A phenylalanine in a loop, the second of two in a row, marks this site on a type 1 fimbrial protein from Salmonella enterica. Strands nearby add two tyrosines, another phenylalanine and an arginine. The binder is a 91-residue minibinder. All structures and outcomes described here come from computation, and none has been measured at the bench.

Target sequence: MMKKFVAGKGAAGLILAGLMVSSGAMAAAGDVVTGGSGTVKINVPLVTSTCTVTVPTEVNFGPINKNDLKPGDYLYKDFDITFSHCAGKTVQMATIDSAGGGRTNPDVLGNFNFPSDVSDSIKYFIQVNNPGGEITGGEVFFAGKTFNMSGQKPLIITPGDDDYKLSSTVTIRVTSREGLENVDSLSGSFTYNITYM

Starting binder: MKNYFRGDMNPETLKEFREIIKEEAEKAKNASGKEKTDGLQRLREMMFDLYFDAEDYFKNNDTDSEEYKEFKELFEEVYKELTEIYEEVKK

In silico complex, binder last:
């Protein structure tokens, strides 16, 4: 600027003779201010949005000391399902315990592969954490939406945002240690089917 | 051993357990930090125990009797009340 031709109105407002010239610690007219030059990228990604769901393939409770299990114990583990680009789409999620649904009404209990559990001593159930209005269907159990484990009464999910997490908890219910003496591990599973409504 | 609910499931025992849960809820509501976290966990587990014990009773005693229907209605009202109390404590 100071070494530039005056342009524009009124001597271009550029009066170079009166400008203060600073020493080496002070900037001279026309110098680039520290951080005063660079490139700004303008990105416009153009995409085709596809509603996609990611479901964890396993839930691991880690090692549990069998001697620490007591009747009345509950064990908890997070189970989060992520929805991408599903805003405003309504889906239903039906879930089926692979060893057969529980015997409750509503049917919320899943089973482990525990052949010596003749007293139904250890079961699991899955609840949505802090369900809002975007979640309907399922079972009402205690304070929240609960998975039906028989394939009936699917959860009905309408994400409000393109990035939505269905935060859930798998809970193991222990009512007895009967039959655990020779059990080295417990395993169970459920299948899910998520479809558009 | 955690055994928060113990006894026959009937209207009298249900009402007694309701009052036990309400007392625990008040303690948790007035608590802070770890004491509140532990209180909320106890409340959740008491509600799970209540639900499963009642469900087992109603499955094994499913009849057309007016007494059964009145008791089931009472249970649903109590369970709804206690759920609302828990949610208030959790806030």
């Amino acid at each position: 600027m100071m070494k530039k031709f005056v342009a524009g109105k009124g001597a271009a407002g550029l009066i170079l003779a009166g400008l203060m010239v600073s020493s080496g610690a002070m900037a001279a007219a026309g110098d680039v201010v520290t951080g005063g030059s660079g490139t700004v990228k303008i990105n416009v990604p153009l995409v085709t949005s596809t509603c996609t769901v990611t479901v964890p393939t396993e839930v691991n409770f880690g090692p549990i000391n069998k001697n620490d299990l007591k009747p009345g114990d509950y064990l908890y583990k997070d189970f989060d399902i992520t929805f991408s680009h599903c805003a405003g789409k309504t889906v239903q999620m039906a879930t089926i315990d692979s060893a057969g649904g529980g015997r409750t009404n509503p049917d919320v209990l899943g089973n482990f592969n525990f052949p010596s559990d003749v007293s139904d001593s250890i079961k699991y159930f899955i609840q949505v954490n802090n369900p809002g209005g975007e979640i309907t269907g399922g079972e009402v159990f205690f304070a929240g939406k609960t998975f039906n484990m028989s394939g009936q009464k699917p959860l009905i999910i309408t994400p409000g945002d393109d990035d939505y997490k269905l935060s859930s908890t798998v809970t193991i219910r222990v009512t007895s240690r009967e039959g655990l003496e020779n059990v080295d591990s417990l395993s169970g599973s459920f299948t899910y089917n998520i479809t558009y409504m | 051993m955690k055994n928060y609910f113990r006894g026959d499931m009937n209207p009298e025992t249900l009402k007694e357990f309701r009052e036990i849960i309400k007392e625990e809820a008040e303690k948790a509501k007035n608590a802070s930090g770890k004491e509140k976290t532990d209180g909320l966990q106890r409340l959740r587990e008491m509600m799970f125990d209540l639900y499963f014990d009642a469900e087992d009773y109603f499955k094994n005693n499913d009849t057309d009797s007016e007494e059964y229907k009145e008791f089931k209605e009472l249970f649903e009202e109590v369970y709804k009340e206690l759920t609302e109390i828990y949610e208030e404590v959790k806030k």

The starting binder meets the target mostly through helix 2, where R44, M47, F48, Y51 and F52 lie against one or both of the target's F141 and F142. Helix 3 adds contacts to target F142 and A143. Mutations are always in the binder, and each mutant is built on and compared with the reference, the best design so far.

F52→Y is predicted to bind more weakly. In the reference, F52 of helix 2 rests against the target's L109, F125, F141 and R173. Tyrosine keeps the ring but adds a hydroxyl, which may be hard to accommodate among these largely nonpolar neighbours. The mutant cannot be placed reliably on the target, so this explanation rests on the old contacts alone.

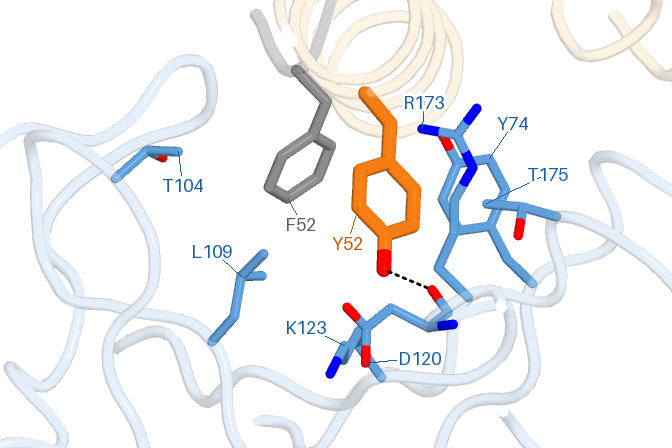
F52→Y, with the old side chain in gray, the new one in orange and target residues in blue, among them L109, K123 and R173. In every panel, a dashed line is a polar contact in that particular model; the text counts only contacts that most of the models share.

With F48→M/E55→H, both in helix 2, predicted binding is weaker. F48 sits among the target's aromatic Y74, F125, F141 and F142, while E55 leans on target T104. A flexible methionine probably fills that aromatic cluster less well than a flat ring, but the mutant's position is uncertain and the two effects cannot be separated.

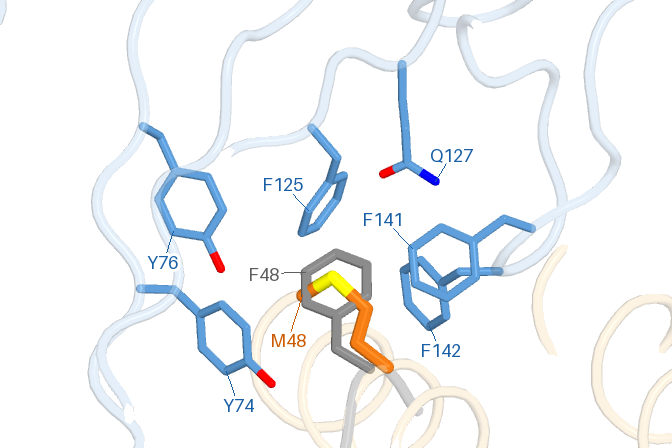
F48→M with target Y74, F125, F141 and F142.

F52→D is also predicted to bind more weakly. Aspartate could in principle pair with the target's R173, yet no dependable binding mode emerges. Replacing the ring with a short, charged group likely leaves target L109, F125 and F141 uncovered.

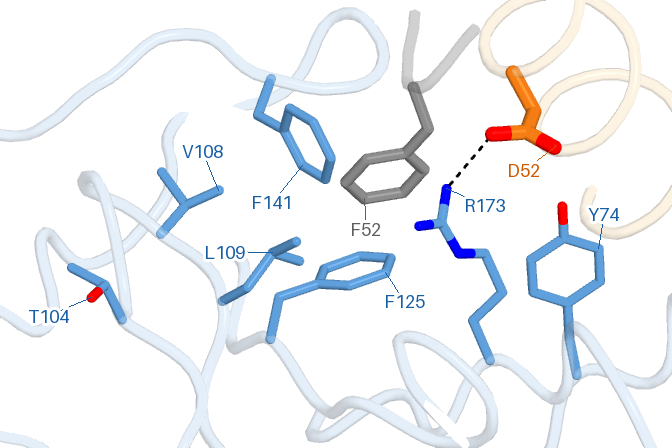
F52→D with target L109, F125, F141 and R173.

D49→F weakens predicted binding. The aspartate, on helix 2, forms a hydrogen bond with the target's Y74, which a phenylalanine side chain cannot do. The mutant's placement is unresolved, but the result suggests that a polar partner for Y74 is worth more here than another ring.

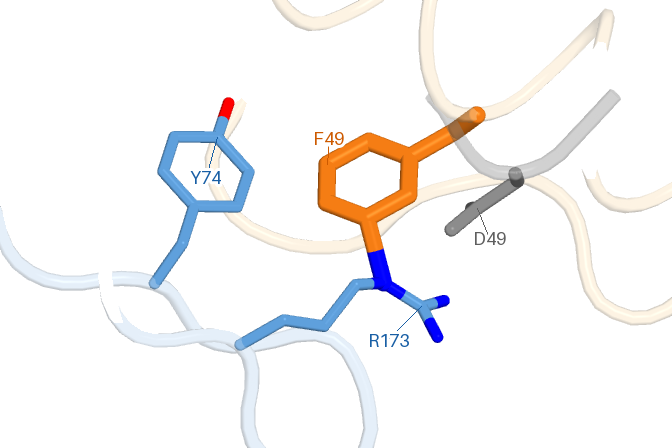
D49→F with target Y74 and R173.

The double mutant R44→F/F52→W is expected to bind more weakly. R44, on helix 2, lies against the target's F142, and F52 occupies the patch around target L109 and F125. Tryptophan may be too large for that patch, though the loss of the arginine could also matter, and the model offers no trustworthy complex to settle it.

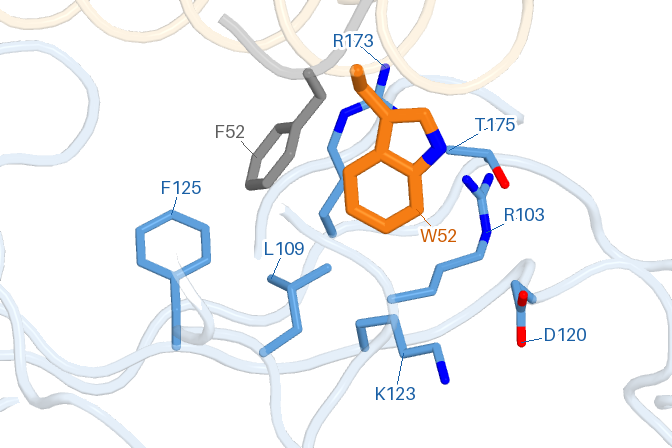
F52→W with target L109, K123, F125 and R173.

For E45→K, the prediction is weaker binding. E45, on helix 2, rests on the target's Y74 and hydrogen-bonds to its Y76. Lysine reverses the charge and cannot accept a hydrogen bond, a plausible reason why the mutant finds no well-defined position.

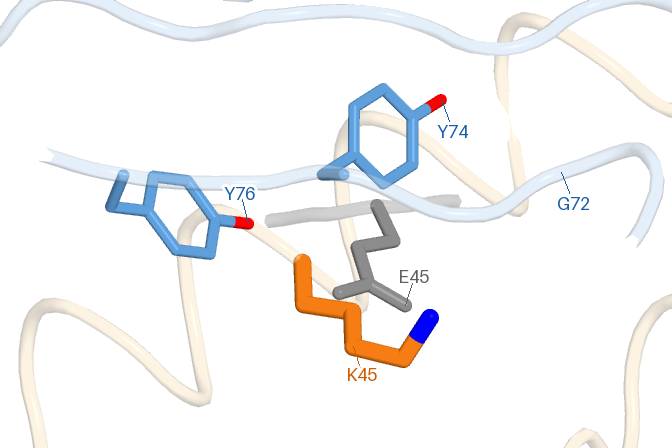
E45→K with target G72, Y74 and Y76.

M1→G/F48→L is predicted to bind more weakly. Glycine removes the side chain with which the binder's N-terminal loop touches target P71, and leucine takes the ring out of the cluster of target Y74, F125, F141 and F142. The complex is uncertain and either mutation could be responsible, although this again hints that being hydrophobic is not enough at position 48.

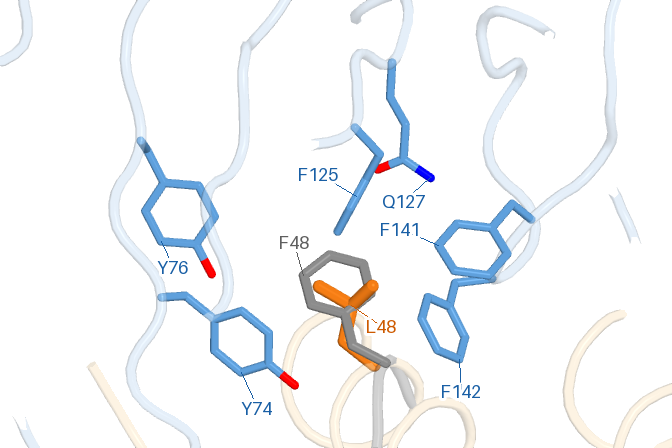
F48→L with target Y74, F125, F141 and F142.

K59→G/N60→R is predicted to bind more tightly and becomes the reference. Both positions lie late in helix 2. K59 only grazes the target's R103, and N60 has no consistent partner. Neither new residue makes a lasting contact, and binder E55 loses its contact with target T104. Removing a positive charge near R103 might help, but the contacts do not explain the gain.

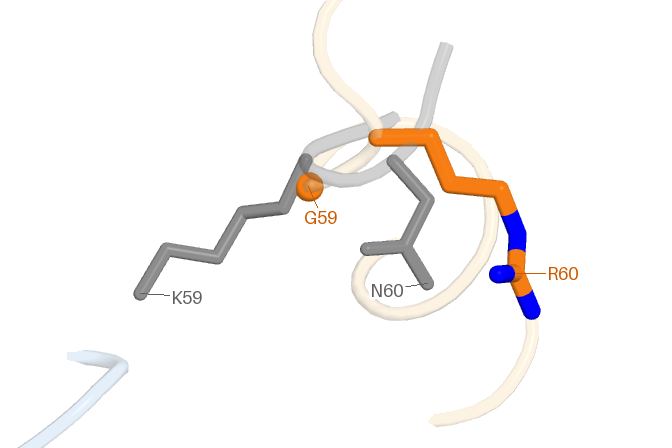
K59→G/N60→R, with the old binder laid onto the new pose and no target residue close enough to be drawn.

Predicted binding is much weaker for E45→L/E87→H. E87, on helix 3, only brushes the target's A143, whereas E45 has its contacts with target Y74 and Y76. Leucine, like lysine, cannot accept a hydrogen bond from Y76. That makes position 45 the likelier cause, though the mutant has no reliable placement and E87→H is not tested alone.

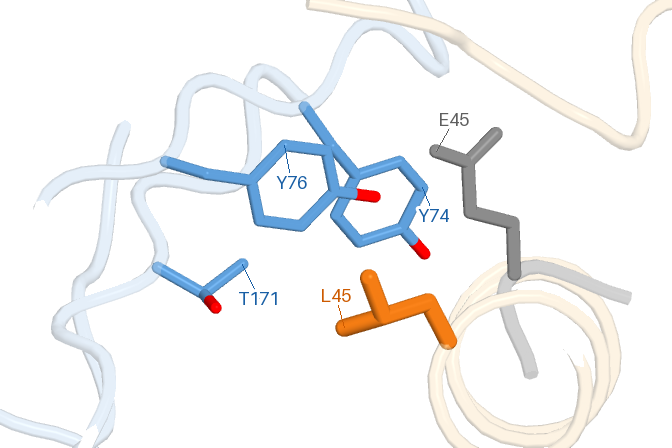
E45→L with target Y74, Y76 and T171.

F52→I/Y86→L is predicted to bind much more weakly. In this reference F52 reaches the target's P106 as well as L109, F125, F141 and R173, while Y86 of helix 3 covers target F142 and A143. The model cannot settle the mutant on the target. Trading both rings for smaller, branched side chains probably leaves gaps at both places.

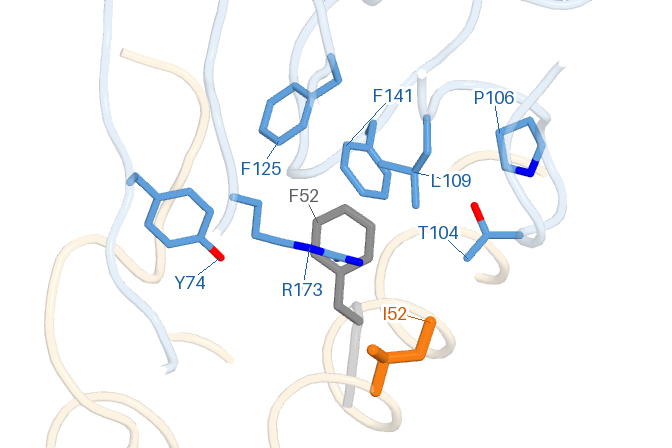
F52→I with target P106, L109, F125, F141 and R173.

K2→A/F52→Y brings a large drop in predicted binding. K2, in the N-terminal loop, makes only glancing contact with the target's G72 and D73. No convincing complex forms, and since F52→Y is unfavourable by itself in the starting design, the added hydroxyl is the stronger suspect.

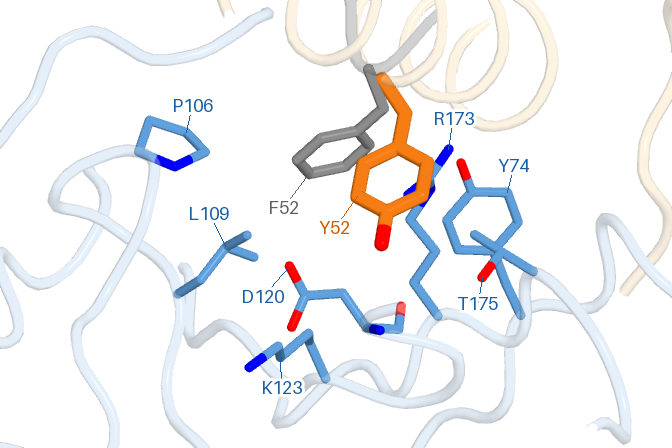
F52→Y, with the mutant laid onto the earlier design's pose, beside target P106, L109 and R173.

L43→V/E55→H is predicted to bind much more tightly, and both helix 2 mutations are carried forward. L43 just reaches the target's F142, and V43 has no regular contact. E55 has no steady partner in the outgoing reference, whereas H55 lies against target P106. A ring resting on proline is a plausible source of the gain, but the valine may contribute too. E55→H also appears in the weaker mutant with F48→M, so its effect may depend on keeping F48 or on the mutations at 59 and 60.

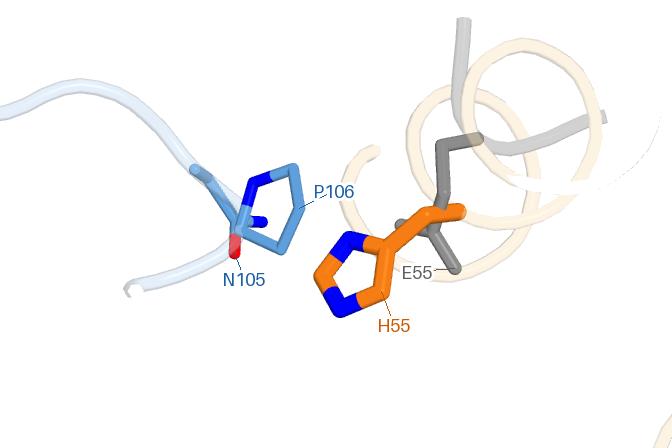
E55→H with target N105 and P106.

F52→V/Y86→K is expected to bind far more weakly. F52 now touches the target's V108 in addition to its earlier partners, a broad surface that valine is probably too small to cover. Lysine at 86 also puts a charge where a ring lay on target F142 and A143. The mutant's position is doubtful, and the loss cannot be divided between the two.

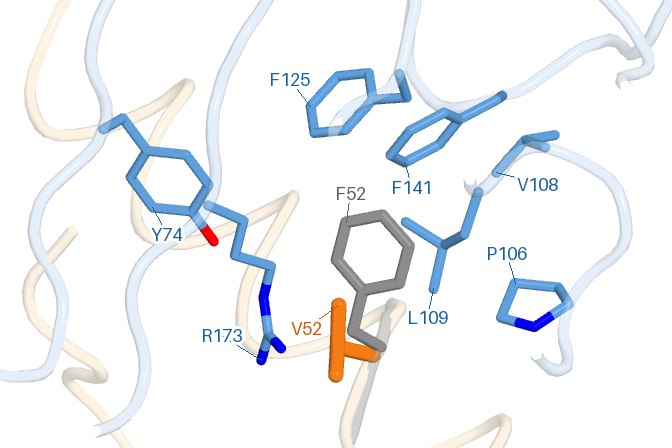
F52→V, with the mutant laid onto the earlier design's pose, beside target V108, L109, F125 and F141.

D49→I sharply weakens predicted binding. In the reference, D49 lies against the target's Y74 and makes both side-chain and backbone hydrogen bonds with it. Isoleucine leaves no well-supported complex. As with phenylalanine, the likely problem is a nonpolar side chain where Y74 needs a polar one.

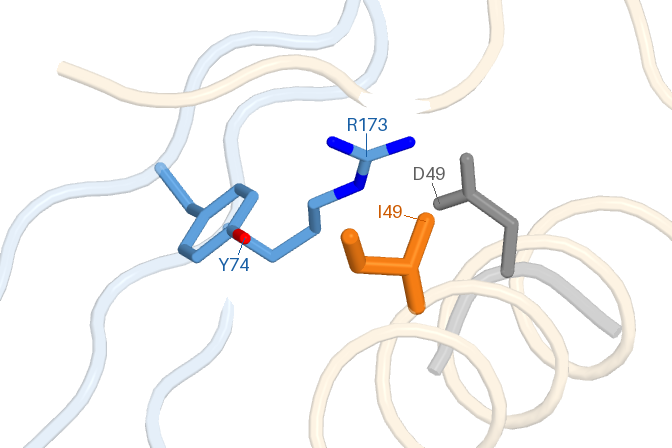
D49→I with target Y74 and R173.

D56→L is predicted to bind more tightly and becomes the reference. D56, on helix 2, has no stable contact, while leucine settles against the target's L109, D120 and K123. It probably extends the nonpolar patch beside binder F52, and it removes a negative charge from the neighbourhood of D120. The whole binder also shifts. F48 gains a backbone hydrogen bond with target Y74, D49 a salt bridge with target R173, and Y51 a contact with target V108. In exchange, binder Q41 lets go of target Y76 and binder E45 no longer rests on Y74, so the gain may reflect the new seating as well as the leucine itself.

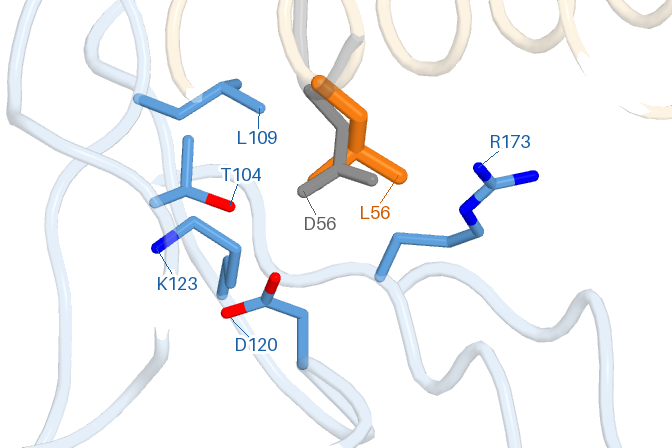
D56→L, with the old binder laid onto the new pose, beside target L109, D120 and K123.

For M47→L/F52→Y, predicted binding is much weaker. M47, on helix 2, lies on the target's F142, and after the shift F52 sits against target L109, K123, F125 and R173. The mutant cannot be located with confidence. Tyrosine seems no more welcome in this seating, though branched leucine may also fit F142 less well than methionine.

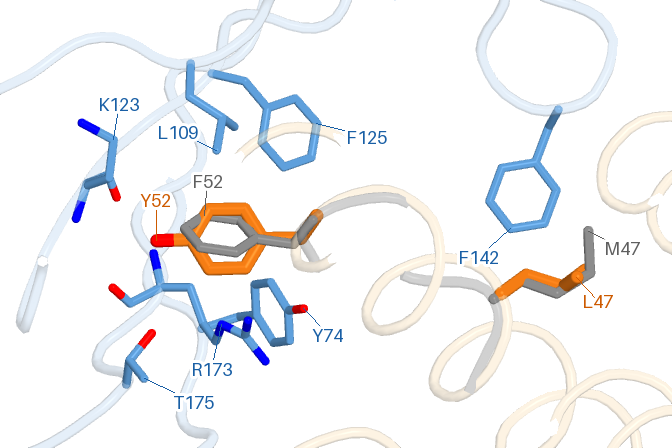
F52→Y/M47→L, with the mutant laid onto the earlier design's pose, beside target L109, F125, F142 and R173.

F52→Y/Y79→W is predicted to bind much more weakly. Y79, on helix 3, lies along the target's V140, F141 and F142 and hydrogen-bonds to the backbone of F142. Tryptophan is bulkier and lacks the hydroxyl, so it may disturb that fit. The modelled complex is unreliable, however, and F52→Y could account for the loss without it.

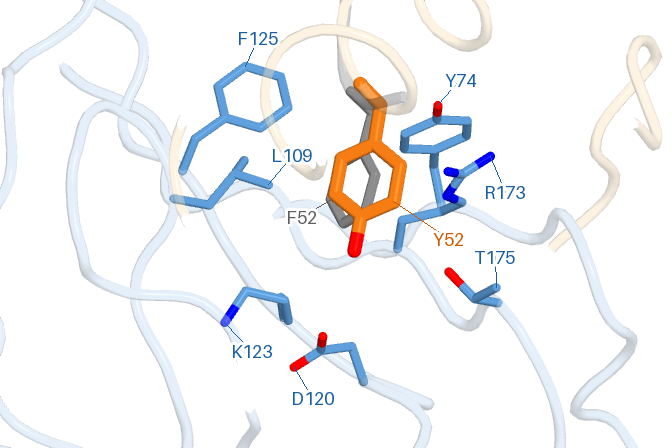
F52→Y, with the mutant laid onto the earlier design's pose, beside target L109, K123, F125 and R173.

The best design overall carries L43→V/E55→H/D56→L/K59→G/N60→R. It is predicted to bind much more tightly than the starting binder, with a confidently modelled interface.

Final binder: MKNYFRGDMNPETLKEFREIIKEEAEKAKNASGKEKTDGLQRVREMMFDLYFDAHLYFGRNDTDSEEYKEFKELFEEVYKELTEIYEEVKK

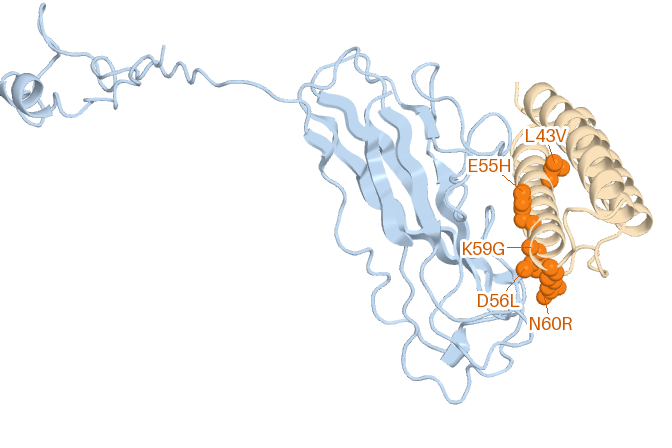
The final complex, with the target in pale blue, the binder in pale orange and the side chains that differ from the start as orange spheres.

For this target, the predictions favour an aromatic core on helix 2. Binder F48 sits among target Y74, Y76, F125, F141 and F142, and binder F52 lies against target L109, K123, F125 and R173. Every mutant at 52 is predicted to bind more weakly, whether the replacement is polar, larger or smaller. The case for F48 rests only on double mutants. Binder Y51 covers target V108, F125 and F141 and hydrogen-bonds to T146 and the backbone of V140. Binder R44, M47, Y79, T83 and Y86 surround target F142, although none of them is varied alone.

Beside this core, the models favour aspartate at 49, which bonds to target Y74 and shares target R173 with binder D53. Further along the helix they favour leucine at 56 and, in the final context, histidine at 55, which now hydrogen-bonds to target D107 and rests on V108 and L109. In the final model, binder G59 makes a backbone hydrogen bond with target N105, and binder R60 pairs with target D120 despite lying near the positive R103.

The predictions argue against replacing F52, even with tyrosine, against nonpolar residues at 49, and, at least in the earlier seating, against lysine or leucine at 45. The improvements come from helix 2 positions that initially make little contact, with the aromatic core left intact.